The starting design is a 64-residue minibinder, a leading loop followed by three helices, set against a SET domain-containing protein-lysine N-methyltransferase from Bacteroidota.

Target sequence: MKFSLFNNKPPIIRQPAGLYLSASPIHGLGVFTTLAIKKRTLIEIAPFIQGSAEDYALLSPTMLHDYYFMVADKKAPIAIGLGFSSWYNHSCPANAIYTIHKKKMIIEIKAVRNIEAGEEITINYHGVF

Starting binder: SPPSTEQFFINARHLDAMSAEELEELYQAILQAAERAREEKREDFEWYAEELLKMIDAARRRQQ

Here is the predicted structure of the unmutated complex.
Amino acid sequence: MKFSLFNNKPPIIRQPAGLYLSASPIHGLGVFTTLAIKKRTLIEIAPFIQGSAEDYALLSPTMLHDYYFMVADKKAPIAIGLGFSSWYNHSCPANAIYTIHKKKMIIEIKAVRNIEAGEEITINYHGVF
Amino acid sequence: SPPSTEQFFINARHLDAMSAEELEELYQAILQAAERAREEKREDFEWYAEELLKMIDAARRRQQ
């Protein structure tokens, strides 16, 4: 595919610098950083894709239920976060926040405080409380 | 309105990392969101809230 088939901007998907998966004291694998990250830094722009109701029925009894998100859409009820977006563990308090852009089908991850090199990046999925 | 509770991107693994207090607070918030969705006739959101409540109940049972 030629570059001209995309607009003048690069694809929305970017591999973030310095992130890696490792064993987490919180749960299973988590996302860590090799680089210090300042408050308000955009850590990742990750795509997600949605699965159909049939996909949900096939996947929900499998271990993959741990890695898709539920979405309020009966026709496309699950989302699979790509990049690192399905790997960030929950913590309260957390050091990062996500923002969902449904029309663009991306998840943005941003630091809400300074994050040190070697620290796990976490999100408060409880969110409101 | 509680738009953040209607837009959760959450999975079973994240629920397993929550405390019992966090799960109870989330359960009550989603229950309120379900009632609002029913009153406003937003059937996809009502269905979604019900599925999340089932997931939270399952996570609570796994913690016991």

All structures and binding effects here are computed; nothing is measured.

In the binder's leading loop, Phe9 sits in a hydrophobic pocket that includes target Phe48, Phe69, Val71 and Ile100, while Asn11 hydrogen-bonds to the backbone of target Asp66. From helix 1, Arg13 and His14 hydrogen-bond to the target loop spanning Ser86 to Asn89. Helix 2 meets target His126, and helix 3 covers the stretch from target Met70 to Lys74.

Each round mutates the reference, meaning the best binder so far.

## Round 1: positions 12 and 52

Do Ala12Leu and Leu52Tyr disrupt the binder's association with the target? Yes, predicted association suffers. Leu12 in helix 1 reaches target Met70, but position 52 in helix 3 leaves that methionine for target Phe129. Binder Met18 also loses packing, so the larger side chains may unsettle the fit.

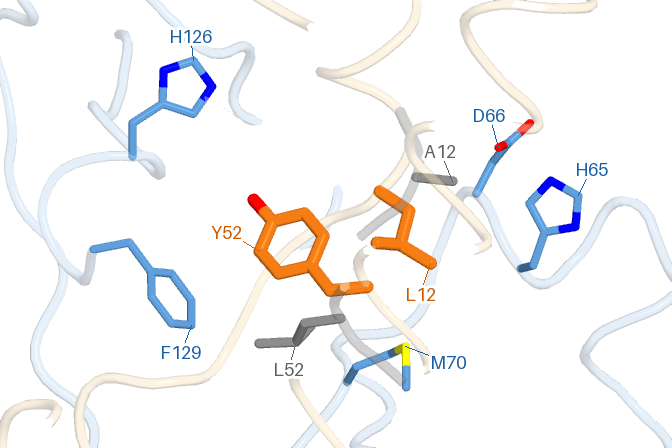
Ala12Leu and Leu52Tyr near target Met70 and Phe129, with old side chains gray, new ones orange and target residues blue. Throughout, dashed lines are the polar contacts of just the one model drawn; only those that persist from model to model count as bonds in the text.

## Round 2: positions 18 and 47

Is the Met18Gln, Trp47Lys variant worth synthesizing for tighter binding? No, it is predicted to bind far worse, with no reliable placement. In the reference, Met18 rests against target His90, Tyr125 and His126, and Trp47 against target Tyr56, Met70, Lys74 and Pro77. Polar replacements probably cover these patches poorly.

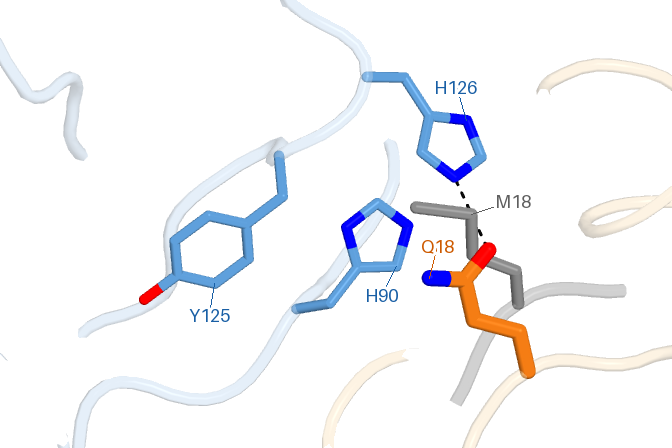
Met18Gln beside target His90, Tyr125 and His126.

## Round 3: positions 9 and 11

Do Phe9Gly and Asn11Met do anything to binding at all? Yes, they sharply weaken predicted binding and leave the pose uncertain. Glycine removes the pocket-filling ring, while methionine lacks the amide that bonds to target Asp66. Either loss could matter.

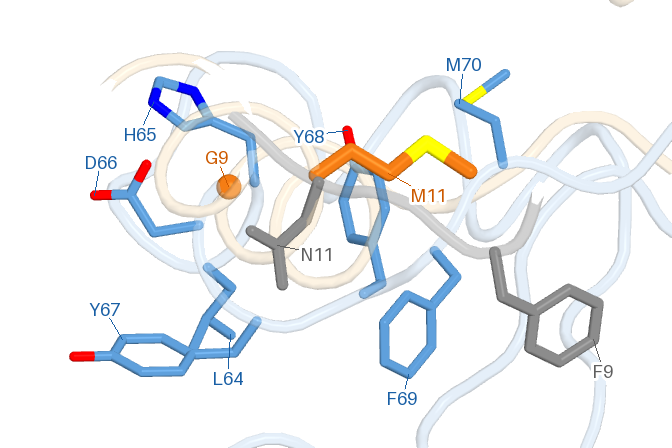
Phe9Gly and Asn11Met laid onto the reference pose, along target Leu64 to Met70.

## Round 4: positions 4 and 13

Do Ser4Gly and Arg13Phe disrupt association? No, modelled association is about the same, and the reference stays. Loop position 4 makes no lasting contact either way. Phe13 gives up arginine's hydrogen bonds to target Ser86 and Asn89 but still meets target His27 and Trp87, where aromatic packing may compensate.

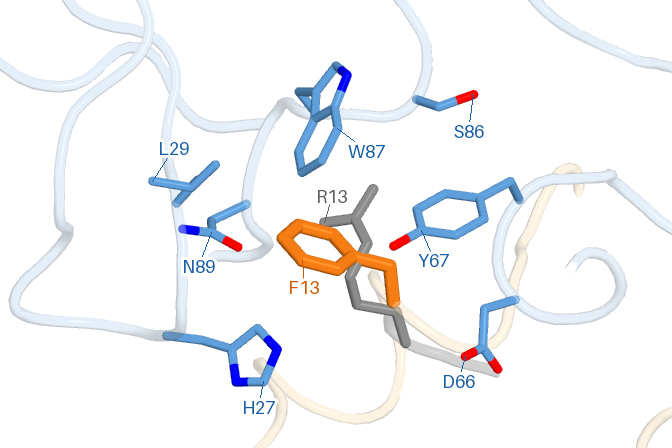
Arg13Phe among target His27, Ser86, Trp87 and Asn89.

## Round 5: positions 9 and 14

Is Phe9Ala with His14Phe worth making for a tighter grip? No, it is expected to bind worse. Ala9 keeps the backbone hydrogen bond to target Tyr98 but touches less of the pocket. Phe14 still packs, yet cannot form histidine's hydrogen bonds to target Tyr88 and Tyr125.

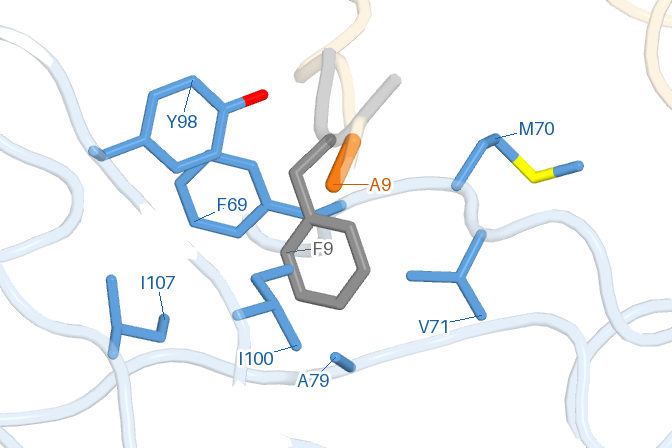
Phe9Ala with target Phe69, Val71, Tyr98 and Ile100.

## Round 6: positions 22 and 48

Do Glu22Tyr and Tyr48Glu affect binding at all? Yes, they weaken it in the prediction. In helix 2, position 22 trades hydrogen bonds with target His90 and His126 for contact with target Cys92. In helix 3, Glu48 loses the hydrogen bond to target Met70's backbone and puts a charge against nonpolar side chains, probably a poor match.

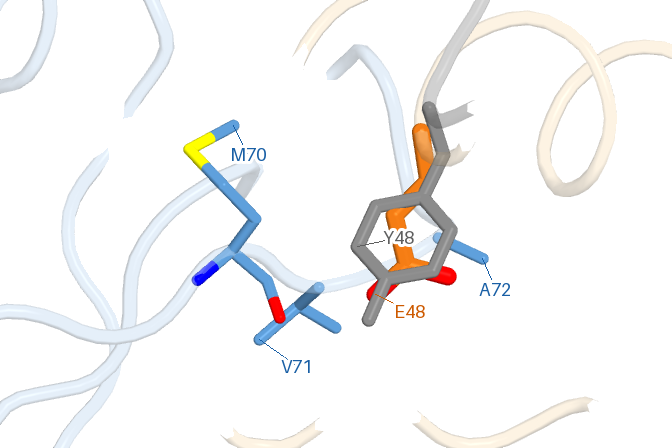
Tyr48Glu against target Met70, Val71 and Ala72.

## Round 7: positions 11 and 44

Do Asn11Ile and Asp44Glu disrupt the complex? Yes, the predicted disruption is severe, and no dependable pose emerges. Isoleucine cannot reproduce asparagine's bond to target Asp66. Glutamate preserves the negative charge that helix 3 holds near target Asp73, so suspicion falls more on position 11.

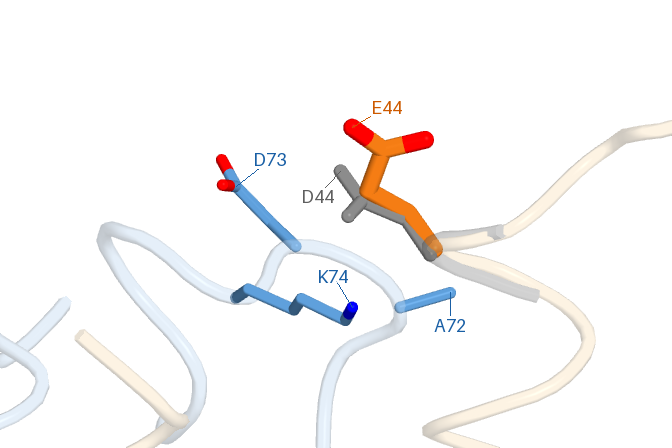
Asp44Glu overlaid on the reference pose, by target Ala72, Asp73 and Lys74.

## Round 8: positions 14 and 55

Would His14Trp with Met55Ile repay synthesis? No, computed binding is worse. Trp14 keeps the hydrogen bond to target Tyr88's backbone but loses the one to target Tyr125. Ile55 still touches target Met70, although its helix 3 neighbors Trp47 and Glu51 no longer do.

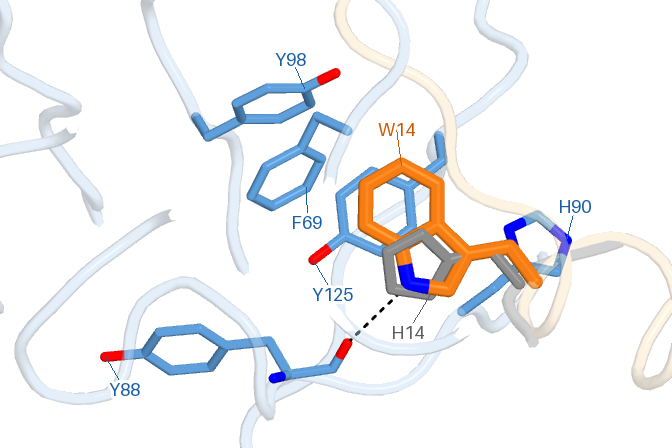
His14Trp among target Phe69, Tyr88, His90 and Tyr125.

## Round 9: positions 14 and 44

Do His14Met and Asp44Tyr make any difference? Yes, predicted binding weakens. Met14 retains packing with target Phe69 and Tyr125 but loses histidine's hydrogen bonds. Tyr44 removes a like charge near target Asp73, yet any benefit seems outweighed.

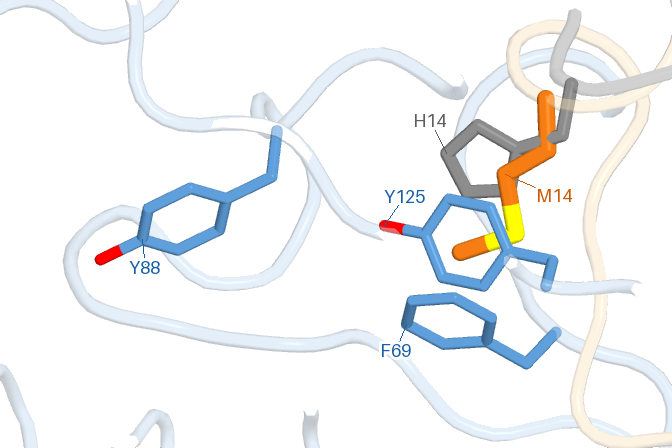
His14Met beside target Phe69, Tyr88 and Tyr125.

## Round 10: positions 16 and 48

Do Asp16Ser and Tyr48Phe disrupt association? No, it is essentially unaffected in the model, and the reference stays. Ser16 in helix 1 removes a negative charge near target Asp66. Phe48 keeps the packing along target Met70 to Ala72 but loses the hydroxyl's hydrogen bond. These effects may be small or may cancel.

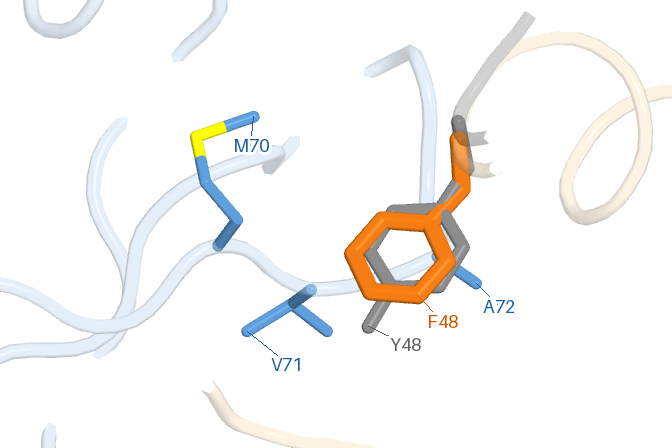
Tyr48Phe against target Met70, Val71 and Ala72.

## Round 11: positions 9 and 11

Is Phe9Met with Asn11Trp worth synthesizing? No, predicted binding is far worse, and the binder cannot be placed with confidence. Methionine may fill the pocket less well than a ring, and tryptophan may be too bulky where asparagine meets target Asp66.

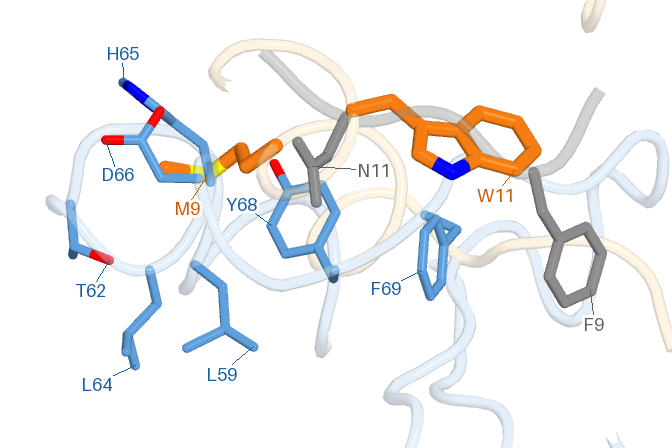
Phe9Met and Asn11Trp laid onto the reference pose, near target His65, Asp66, Tyr68 and Phe69.

## Round 12: positions 9 and 14

Do Phe9Leu and His14Tyr change binding at all? Yes, they are predicted to weaken it. Leu9 holds the backbone bond to target Tyr98 but loses the pocket packing. Tyr14 keeps only packing with target Tyr125, again suggesting that a ring alone cannot replace histidine.

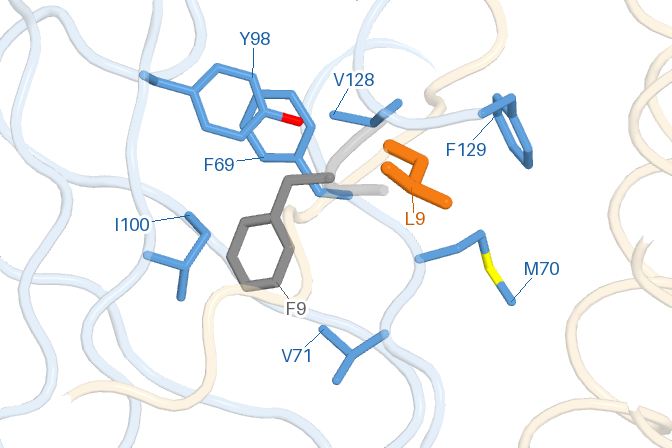
Phe9Leu with target Phe69, Val71, Tyr98 and Ile100.

## Round 13: positions 11 and 29

Do Asn11Pro and Ala29Glu disrupt association? No, predicted association is greatly promoted, and this variant becomes the reference. Pro11 exchanges the bond to target Asp66 for packing against target Tyr67, Tyr68, Phe69 and Ser86. Glu29 in helix 2, like the alanine before it, only grazes the end of the target chain.

The leading loop also resettles. Binder Gln7 and Phe9 form backbone hydrogen bonds with target Ala72 and Met70, while the bonds to target Tyr98 and Asn89 disappear. Proline restricts the backbone and plausibly favors this arrangement, though neither mutation is tested alone.

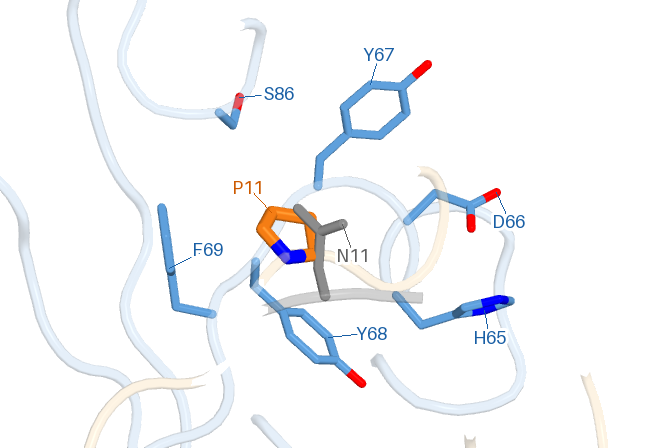
Asn11Pro among target Asp66, Tyr67, Tyr68, Phe69 and Ser86.

## Round 14: positions 11 and 44

Is Pro11Val with Asp44Tyr worth making? No, it is expected to bind far worse, with no trustworthy pose. Valine is nonpolar but lacks the ring that sits against target Tyr67 to Phe69. Asp44Tyr still allows a pose in round 9, so losing proline is the likelier cause.

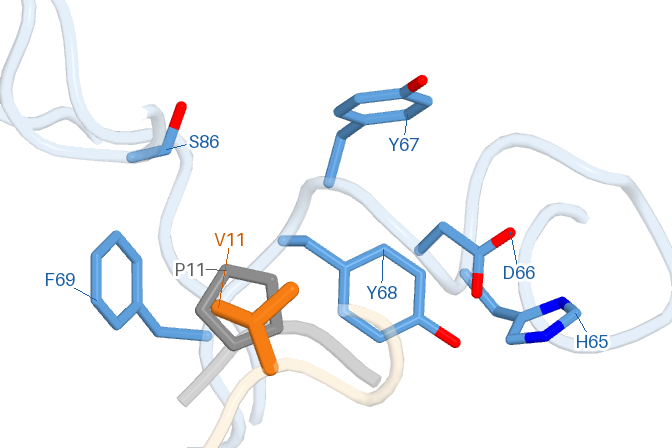
Pro11Val near target Tyr67, Tyr68, Phe69 and Ser86.

## Round 15: positions 26 and 44

Do Leu26Ala and Asp44Gly do anything to binding? Yes, modelled binding weakens. Position 26 in helix 2 shifts from target His126 to Phe129. Gly44 sheds the like charge near target Asp73, but also the packing and hydrogen bond with target Lys74. Glycine may loosen helix 3 as well.

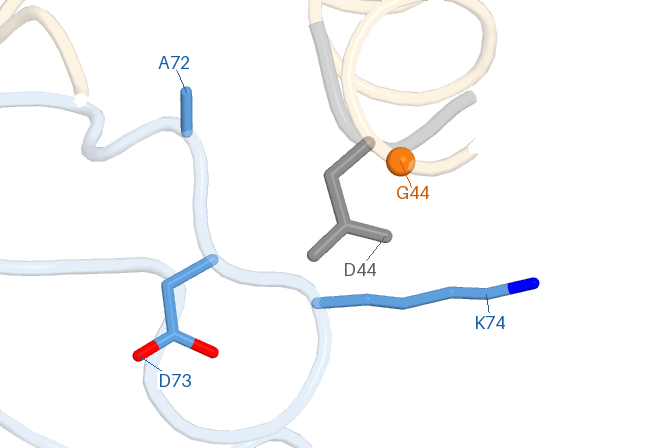
Asp44Gly beside target Ala72, Asp73 and Lys74.

## Round 16: positions 16 and 48

Do Asp16Ser and Tyr48Phe disrupt association on the current reference? No, predicted association improves, and both are kept. Position 16 only brushes target His27 before and after. Here Tyr48 already lacks its hydrogen bond to target Met70, so dropping the hydroxyl probably costs little, and Phe48 adds contact with target Phe129. Binder Pro3 and Ser4 also engage the target strand from Thr99 to His101. The contrast with round 10 shows that the same mutations can fare differently in a different background.

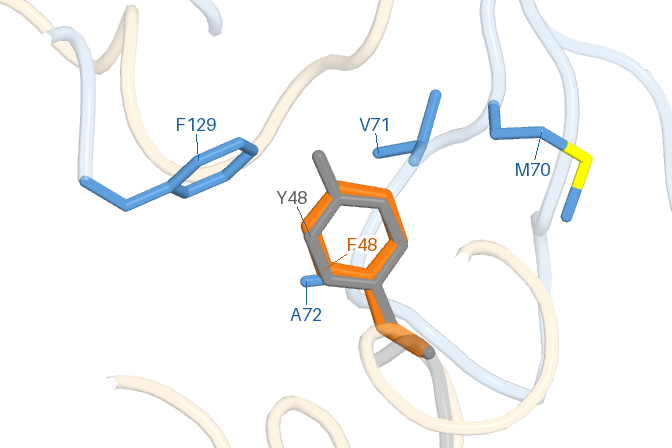
Tyr48Phe with target Met70, Val71, Ala72 and Phe129.

## What the target wants

The best design carries Asn11Pro, Asp16Ser, Ala29Glu and Tyr48Phe. It has a confidently modelled interface and is predicted to bind far better than the start.

Final binder: SPPSTEQFFIPARHLSAMSAEELEELYQEILQAAERAREEKREDFEWFAEELLKMIDAARRRQQ

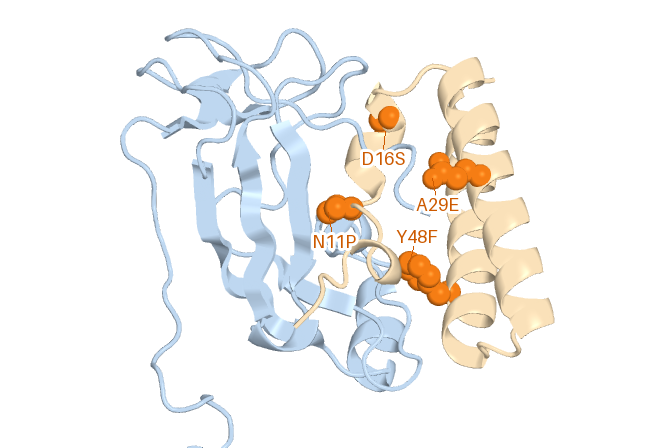
The whole final complex, with the target pale blue, the binder pale orange and side chains that differ from the start as orange spheres.

Because mutations come in pairs, preferences at single positions are inferences. The predictions favor proline at binder position 11, in a loop whose backbone pairs with target Met70, Ala72 and Ile100. They also favor an aromatic ring in the pocket around target Phe48 and Val71. In the final model, binder Phe8 supplies it, while Phe9 meets target Phe129.

In the binder's helices, the favored choices are a hydrogen-bonding histidine at 14, glutamate at 22 facing target His90, and glutamate at 29, which ends up bonded to the backbone of target Gly127 to Phe129. Binder Met18, Trp47, Phe48 and Leu52 provide large hydrophobic side chains. Neutral serine suits position 16, and position 13 appears to tolerate phenylalanine.

The predictions argue against methionine, isoleucine, valine or tryptophan at binder position 11, against replacing Phe9 or His14, and against charges at 47 or 48. Binder Asp44 is best left in place despite its like-charged target neighbor, since every variant that replaces it is predicted to bind worse.